# An antibody Fv against a Rubritalea S1-like domain

The starting design is an antibody Fv that sits on the strands and loops of an S1-like domain-containing protein from Rubritalea. Every structure here is modelled, and every binding outcome comes from a computed assessment of the interface rather than a measurement.

Target: MKDAPIRTTATITAKRDDGETFIVTLPNGKTSLGHSQIKHKDYRDSLEIGDTVTVEMTPFDFEKARIIPTPAE

Starting Fv: VH: QVQLPESGPRLVKPSETLSLTCSVSGESISNSFQYWTWIRQHPGKGLEWIGNIQYSGSANYSPSLKTRLTISIDTSKNQFYLRLNSATAADTAVYYCARLRVVMDKDRGIFVQFDVWGQGTTVTVSS VL: DIVMTQSPLSLPVTPGEPASISCRSSQSLVRSDGNSYLDWYLQKPGQSPQLLIYLASNRASGVPDRFSGSGSGTYFTLKISRVEAEDVGVYYCMQNFQAPLTFGQGTKVEIK

Backbone model:
Amino acid sequence: MKDAPIRTTATITAKRDDGETFIVTLPNGKTSLGHSQIKHKDYRDSLEIGDTVTVEMTPFDFEKARIIPTPAE
Amino acid sequence: QVQLPESGPRLVKPSETLSLTCSVSGESISNSFQYWTWIRQHPGKGLEWIGNIQYSGSANYSPSLKTRLTISIDTSKNQFYLRLNSATAADTAVYYCARLRVVMDKDRGIFVQFDVWGQGTTVTVSS
Amino acid sequence: DIVMTQSPLSLPVTPGEPASISCRSSQSLVRSDGNSYLDWYLQKPGQSPQLLIYLASNRASGVPDRFSGSGSGTYFTLKISRVEAEDVGVYYCMQNFQAPLTFGQGTKVEIK
Repeated sequence: MKDAPIRTTATITAKRDDGETFIVTLPNGKTSLGHSQIKHKDYRDSLEIGDTVTVEMTPFDFEKARIIPTPAE
Repeated sequence: QVQLPESGPRLVKPSETLSLTCSVSGESISNSFQYWTWIRQHPGKGLEWIGNIQYSGSANYSPSLKTRLTISIDTSKNQFYLRLNSATAADTAVYYCARLRVVMDKDRGIFVQFDVWGQGTTVTVSS
Repeated sequence: DIVMTQSPLSLPVTPGEPASISCRSSQSLVRSDGNSYLDWYLQKPGQSPQLLIYLASNRASGVPDRFSGSGSGTYFTLKISRVEAEDVGVYYCMQNFQAPLTFGQGTKVEIK
């Protein structure tokens, strides 16, 4: 199930001290640890508290959320 | 109402391929929150998870069946499929399709559950 | 693979009496969120399985309050406070802690 994530929106609610990870709030009000792949570091570095992001999460590991660039409409 | 009727041959000869179709009605299978699942029930042994597939085409297989097993999906037909090669009598079972849904709950958090099952189809592997 | 072991495998009951089914997992089913990832299903005669209990102790929608689940970690119990005739069937515990998802052997509840 690792390669078949769910996708949902979340809100950046904190930046962590490492400058690379975030606390994101999911639609149910719970938080998850937001991270991104190195290939998206410029997008990651642009993120601010209050931003809405698209995240991917895999079953059995919902405590982590991979932040991906929001697809164009 | 979401329904998951299973279809396919009821009798399969040994060494042949067991092939089943699950036709999903009442919703689109193009949804990341759901894992379209095959489960079988052996005579006298209970339920066994076979594997599942997401709309993207990513599949997960039971380790015991992985070498013989293919699960595929056709989103344009709203169907997903089971193929089990080199069938033996040990593959005789009732086969269910089931929806494994990701639930995001305010109080309980995030988890998965089987919330919709097909009626089941009996497949017998015999000469 | 997580092995799920149910006891008893056969449970004849008298209507109106309590019933209890146990389920053990070969490893802990608790995650950092404190939940135990253990569900109970009932398969009535001639029917597909239906969800009774999720996350060890939460009743699914429409499930009567005579059904209760308890336990954490590796040992879990399903209780029926007063068995009714409609409660006959095979009860399965299932872990959804990790793939492959695995079921107990089933407990057949029948009226004696």

Binder residues carry H: or L: for the heavy or light chain, and unprefixed residues are the target's. Numbering is sequential along each chain.

CDR-H1 and CDR-H2 lie along the target's N-terminal stretch, M1 to T8. CDR-H3 reaches from I6 across L26–N28 to M57 and F62, while the light chain meets F60 and E63. Each variant is built on the running best and compared with it.

## Around the rim of the site

What H:M104→N/L:S32→T produces is much weaker predicted binding. The variant has no reliable pose. H:M104 normally rests against L26, P27 and N28, and L:S32 hydrogen-bonds to E63. Threonine keeps the hydroxyl, so replacing a flexible, greasy methionine with a short amide seems the likelier problem, though the pair cannot prove it.

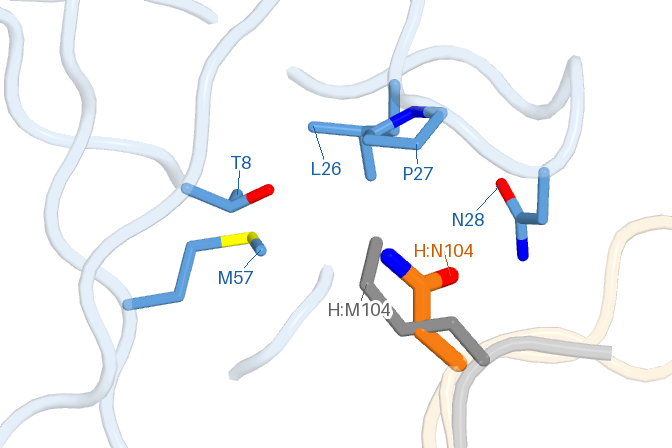
H:M104→N overlaid on the starting pose near L26, P27 and N28, with the old side chain gray, the new one orange and target residues blue. The close-ups each come from a single predicted structure, whose polar contacts are dashed; some don't hold up in repeat predictions, and the text doesn't count them.

For H:Y35→I/H:S58→T, the computed verdict is strongly detrimental. Again the model cannot place the Fv with confidence. H:Y35 hydrogen-bonds to the A4 backbone and contacts A4 and P59, while H:S58 bonds to the D3 backbone. Isoleucine has neither tyrosine's reach nor its hydroxyl, and threonine's extra methyl may crowd A4.

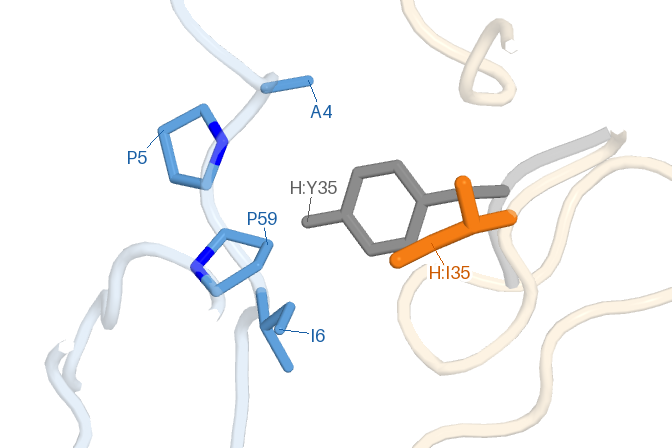
H:Y35→I beside A4, I6 and P59.

With H:N60→D, predicted binding improves, and this becomes the running best. Aspartate touches M1 and hydrogen-bonds to its backbone just as asparagine does, so the contacts don't explain the gain. A negative charge might suit the nearby amino terminus, but that is a guess.

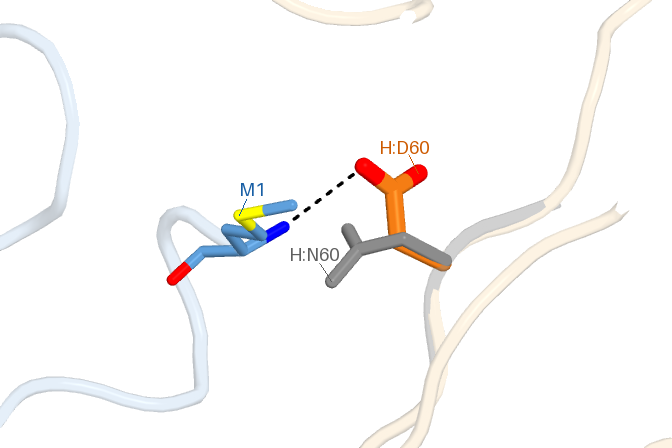
H:N60→D next to M1.

If H:S58→I/H:G109→P is introduced, binding is predicted to suffer badly. No dependable pose emerges. Isoleucine cannot supply the H:S58 hydroxyl that bonds to the D3 backbone. H:G109 only grazes N28 and K30, but proline restricts the backbone and removes its NH, which could reshape CDR-H3.

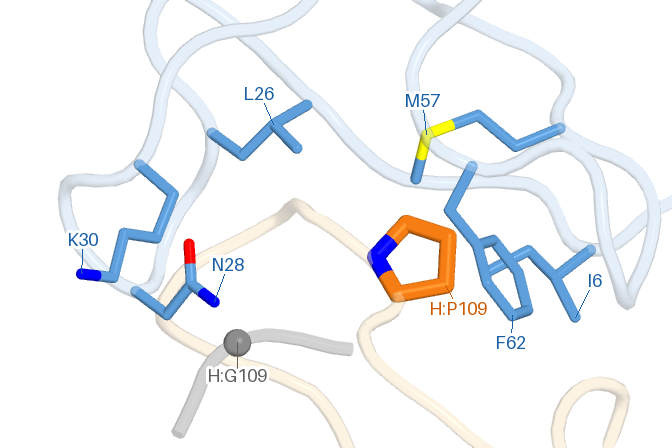
H:G109→P overlaid on the earlier pose near N28 and K30.

H:D60→I/H:G109→I produces far weaker modelled binding. H:I109 gains a backbone hydrogen bond to N28, and neighbouring H:R108 settles against G29 and K30. However, H:I60 loses the M1 interactions and only brushes A4, while H:S58 loses its bond to D3. The damage at the N-terminal end plausibly outweighs what CDR-H3 picks up.

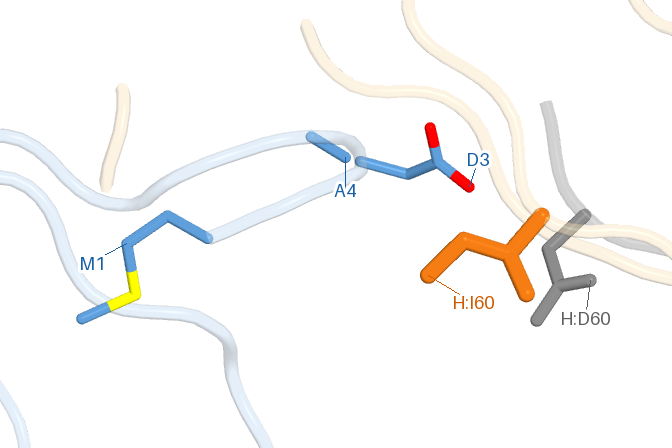
H:D60→I near M1, D3 and A4.

## The N-terminal stretch and the F60 loop

The computed verdict on H:Q54→W/H:V112→F is heavily unfavorable. The variant finds no convincing pose. H:Q54 hydrogen-bonds to the backbone of A4 and P5, and H:V112 sits at the fringe of P59 and F60. Both replacements are large, rigid rings, and either may need more room than is available.

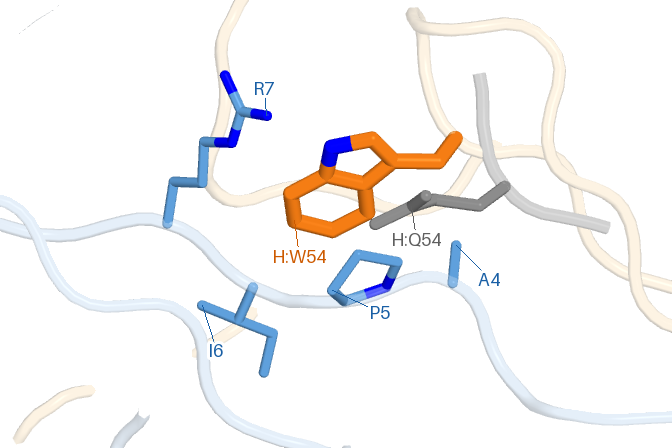
H:Q54→W beside A4, P5 and I6.

For H:G109→S/L:A99→L, the prediction is better binding, making it the running best. L:A99 hardly reaches F60, whereas leucine lies against both F60 and D3, a natural way to cover an exposed aromatic ring. H:S109 bonds to N28 through its backbone. H:D60 now hydrogen-bonds to the A4 backbone, despite the like charge of nearby D3, and H:S32 and H:F33 slip off I6. Either substitution, or both, could account for the gain.

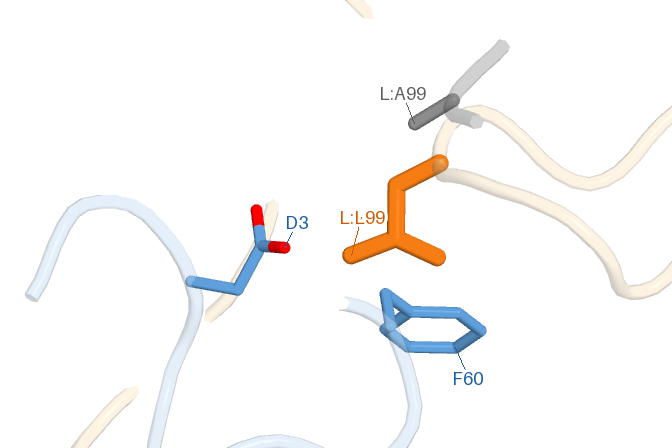
L:A99→L with D3 and F60.

Introduce H:A59→F/L:R31→N and predicted binding drops sharply. L:R31 bonds to the F60 backbone and lies along F60 and F62, but the shorter asparagine merely skims E63. H:F59 offers only glancing contact with M1 and K2, and H:D60 lets go of A4. Losing arginine's reach is a reasonable suspect.

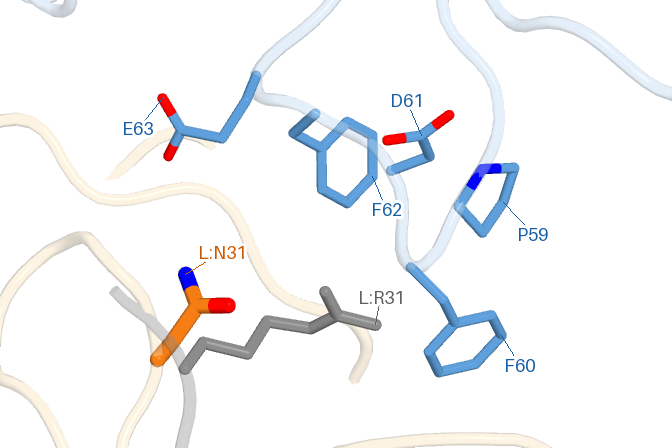
L:R31→N near F60, F62 and E63.

What H:V112→P gives is much weaker predicted binding. In the running best, valine contacts both P59 and F60, and proline keeps only F60. H:V102 also leaves P59, and H:D60 loses A4. Since this is a lone substitution, the distant changes suggest that proline alters the loop and shifts how the whole Fv sits.

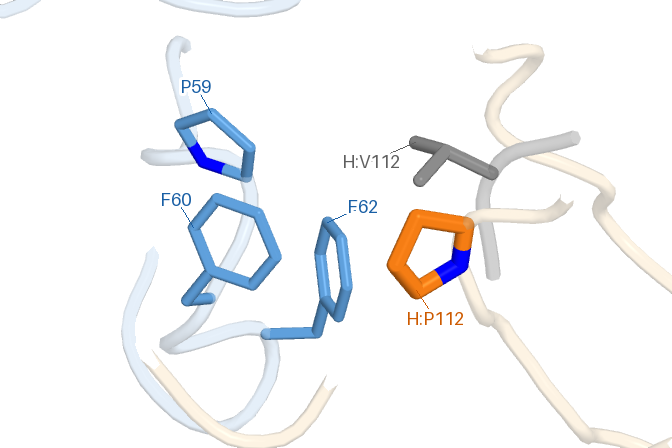
H:V112→P beside P59 and F60.

H:Q34→Y/H:Q54→L is computed to be beneficial and takes over as the running best. By now H:Q54 has only marginal contact with P5 and I6, while leucine nestles against A4, P5 and I6, all nonpolar side chains. H:F33 regains I6, and H:M104 reaches M57. Position H:34 makes no consistent target contact with either residue, so leucine is the more obvious explanation, although tyrosine could help indirectly.

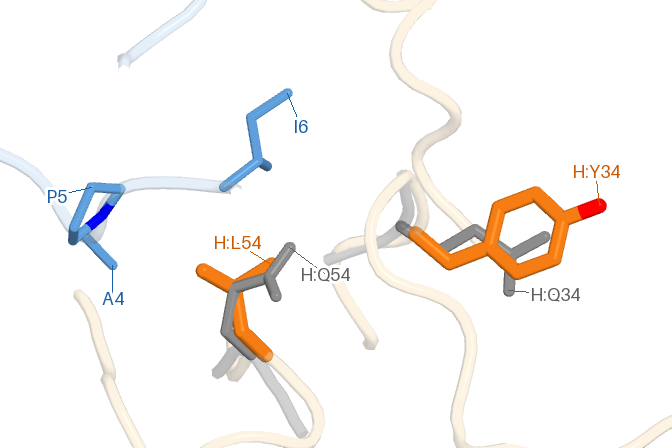
H:Q54→L and H:Q34→Y, with A4, P5 and I6.

## CDR-H2 and the tip of CDR-H3

With H:M104→S/H:S109→N, predicted binding is greatly weakened. The model settles on no trustworthy pose. Serine is too short and polar to cover P27, N28 and M57 as methionine does, and asparagine may disturb the H:109 backbone bond to N28. This echoes H:M104→N, though both methionine replacements come with a second substitution.

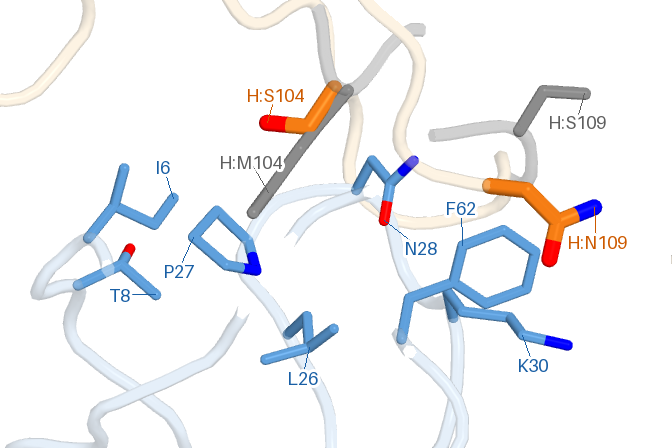
H:M104→S and H:S109→N overlaid on the earlier pose near P27, N28 and K30.

If H:D60→P/H:S109→G goes in, expect a large impairment. Proline loses the hydrogen bond to A4 and sits loosely by M1, K2 and A4, while glycine gives up the bond to N28. H:L54 also comes away from P5 and I6, so the two substitutions appear to loosen more than their own contacts.

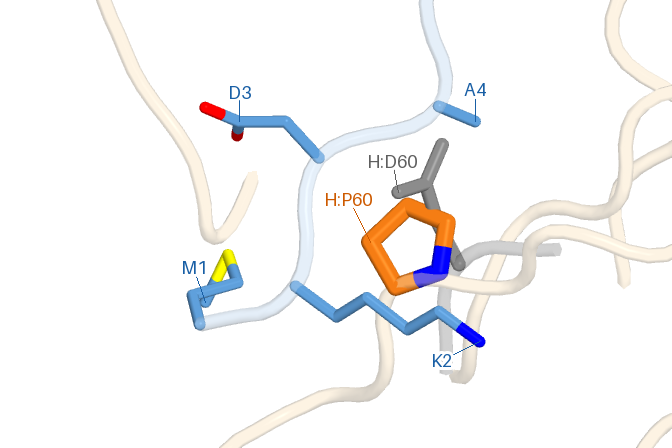
H:D60→P near M1, K2 and A4.

H:L54→S/H:S109→G yields far weaker predicted binding. Serine leaves P5 and I6 uncovered and scarcely meets A4, and H:D60 drifts from A4 back to M1. Glycine again lacks the N28 bond. The result fits a need for nonpolar bulk at H:54, but the change at H:109 may share the blame.

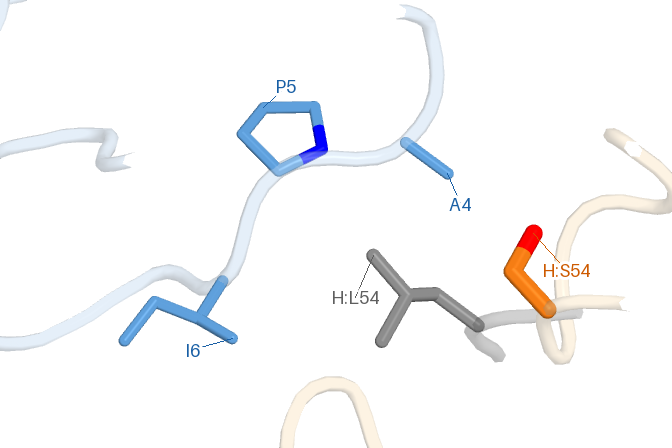
H:L54→S beside A4, P5 and I6.

For H:L54→F alone, the modelled verdict is severely detrimental. Phenylalanine contacts I6 and R7 but abandons A4 and P5. Hydrophobicity is evidently not enough here: the flat ring seems unable to sit where branched leucine does, which also fits the earlier tryptophan variant.

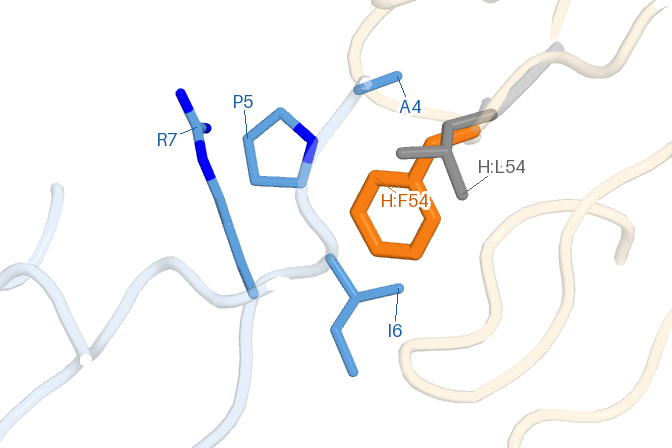
H:L54→F with A4, P5, I6 and R7.

## The surface around P59 and F62

With H:I110→A/L:F97→T, the prediction is a steep loss of binding. H:I110 spans K30, M57, P59 and F62, and alanine retains only P59. H:S109 moves onto F62, but H:M104 loses M57 and H:R108 loses G29. Position L:97 is peripheral to F60 either way, so the missing isoleucine bulk is the likelier cause.

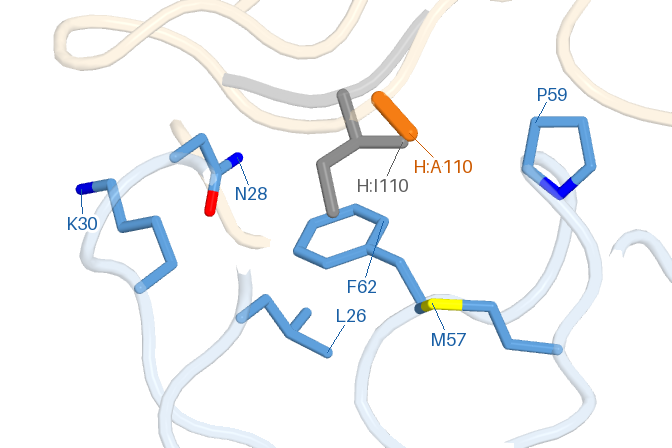
H:I110→A among K30, M57, P59 and F62.

If L:R31→V is introduced, binding is predicted to be much poorer. Valine makes no lasting target contact, forfeiting the F60 backbone bond and the contacts with F60 and F62. H:I110 also loses P59. This substitution isolates the arginine, whose value probably lies in a long side chain ending in a hydrogen-bond donor.

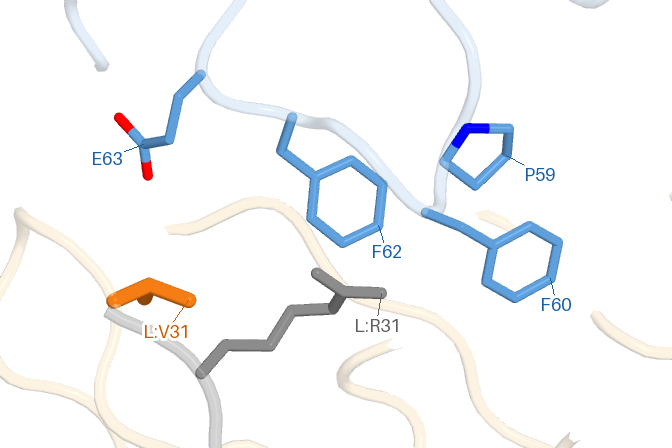
L:R31→V near F60 and F62.

## What this target wants from a binder

The overall best carries H:Q34→Y/H:Q54→L/H:N60→D/H:G109→S/L:A99→L. It is predicted to bind far better than the starting design, with a confidently modelled interface.

Final Fv: VH: QVQLPESGPRLVKPSETLSLTCSVSGESISNSFYYWTWIRQHPGKGLEWIGNILYSGSADYSPSLKTRLTISIDTSKNQFYLRLNSATAADTAVYYCARLRVVMDKDRSIFVQFDVWGQGTTVTVSS VL: DIVMTQSPLSLPVTPGEPASISCRSSQSLVRSDGNSYLDWYLQKPGQSPQLLIYLASNRASGVPDRFSGSGSGTYFTLKISRVEAEDVGVYYCMQNFQLPLTFGQGTKVEIK

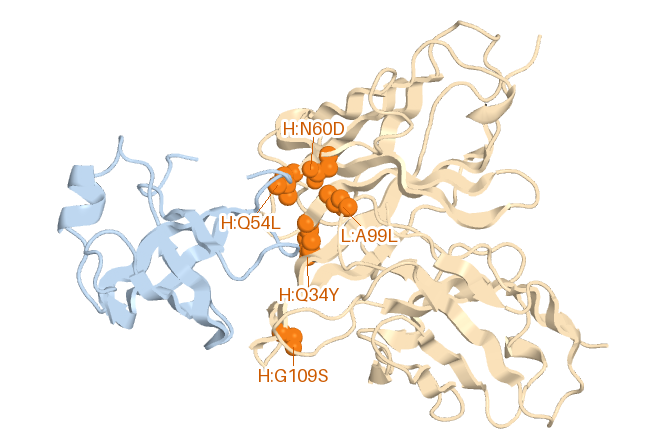
The final complex, with the target pale blue, the binder pale orange and side chains that differ from the start as orange spheres.

Along the N-terminal stretch, the predictions favor a medium-sized aliphatic side chain over A4, P5 and I6, supplied by H:L54, with the rings of H:F33 and H:Y35 alongside. They also favor polar partners for the target's backbone: H:Y35 and H:D60 at A4, and H:S32 at R7.

In CDR-H3, they favor substantial nonpolar side chains, with H:M104 over P27 and M57, H:I110 between M57 and F62, and H:V112 against P59 and F60. H:D105 and H:S109 add backbone hydrogen bonds to N28. On the light chain, they favor the long L:R31 at F60 and F62, with L:L99 and L:L101 covering F60.

The clearest things to avoid, each predicted to be costly on its own, are phenylalanine at H:54, proline at H:112 and valine at L:31. Paired substitutions also argue, less firmly, against shrinking H:M104 or H:I110, replacing H:Y35 or H:S58 with branched residues, making H:60 nonpolar, and putting proline at H:109.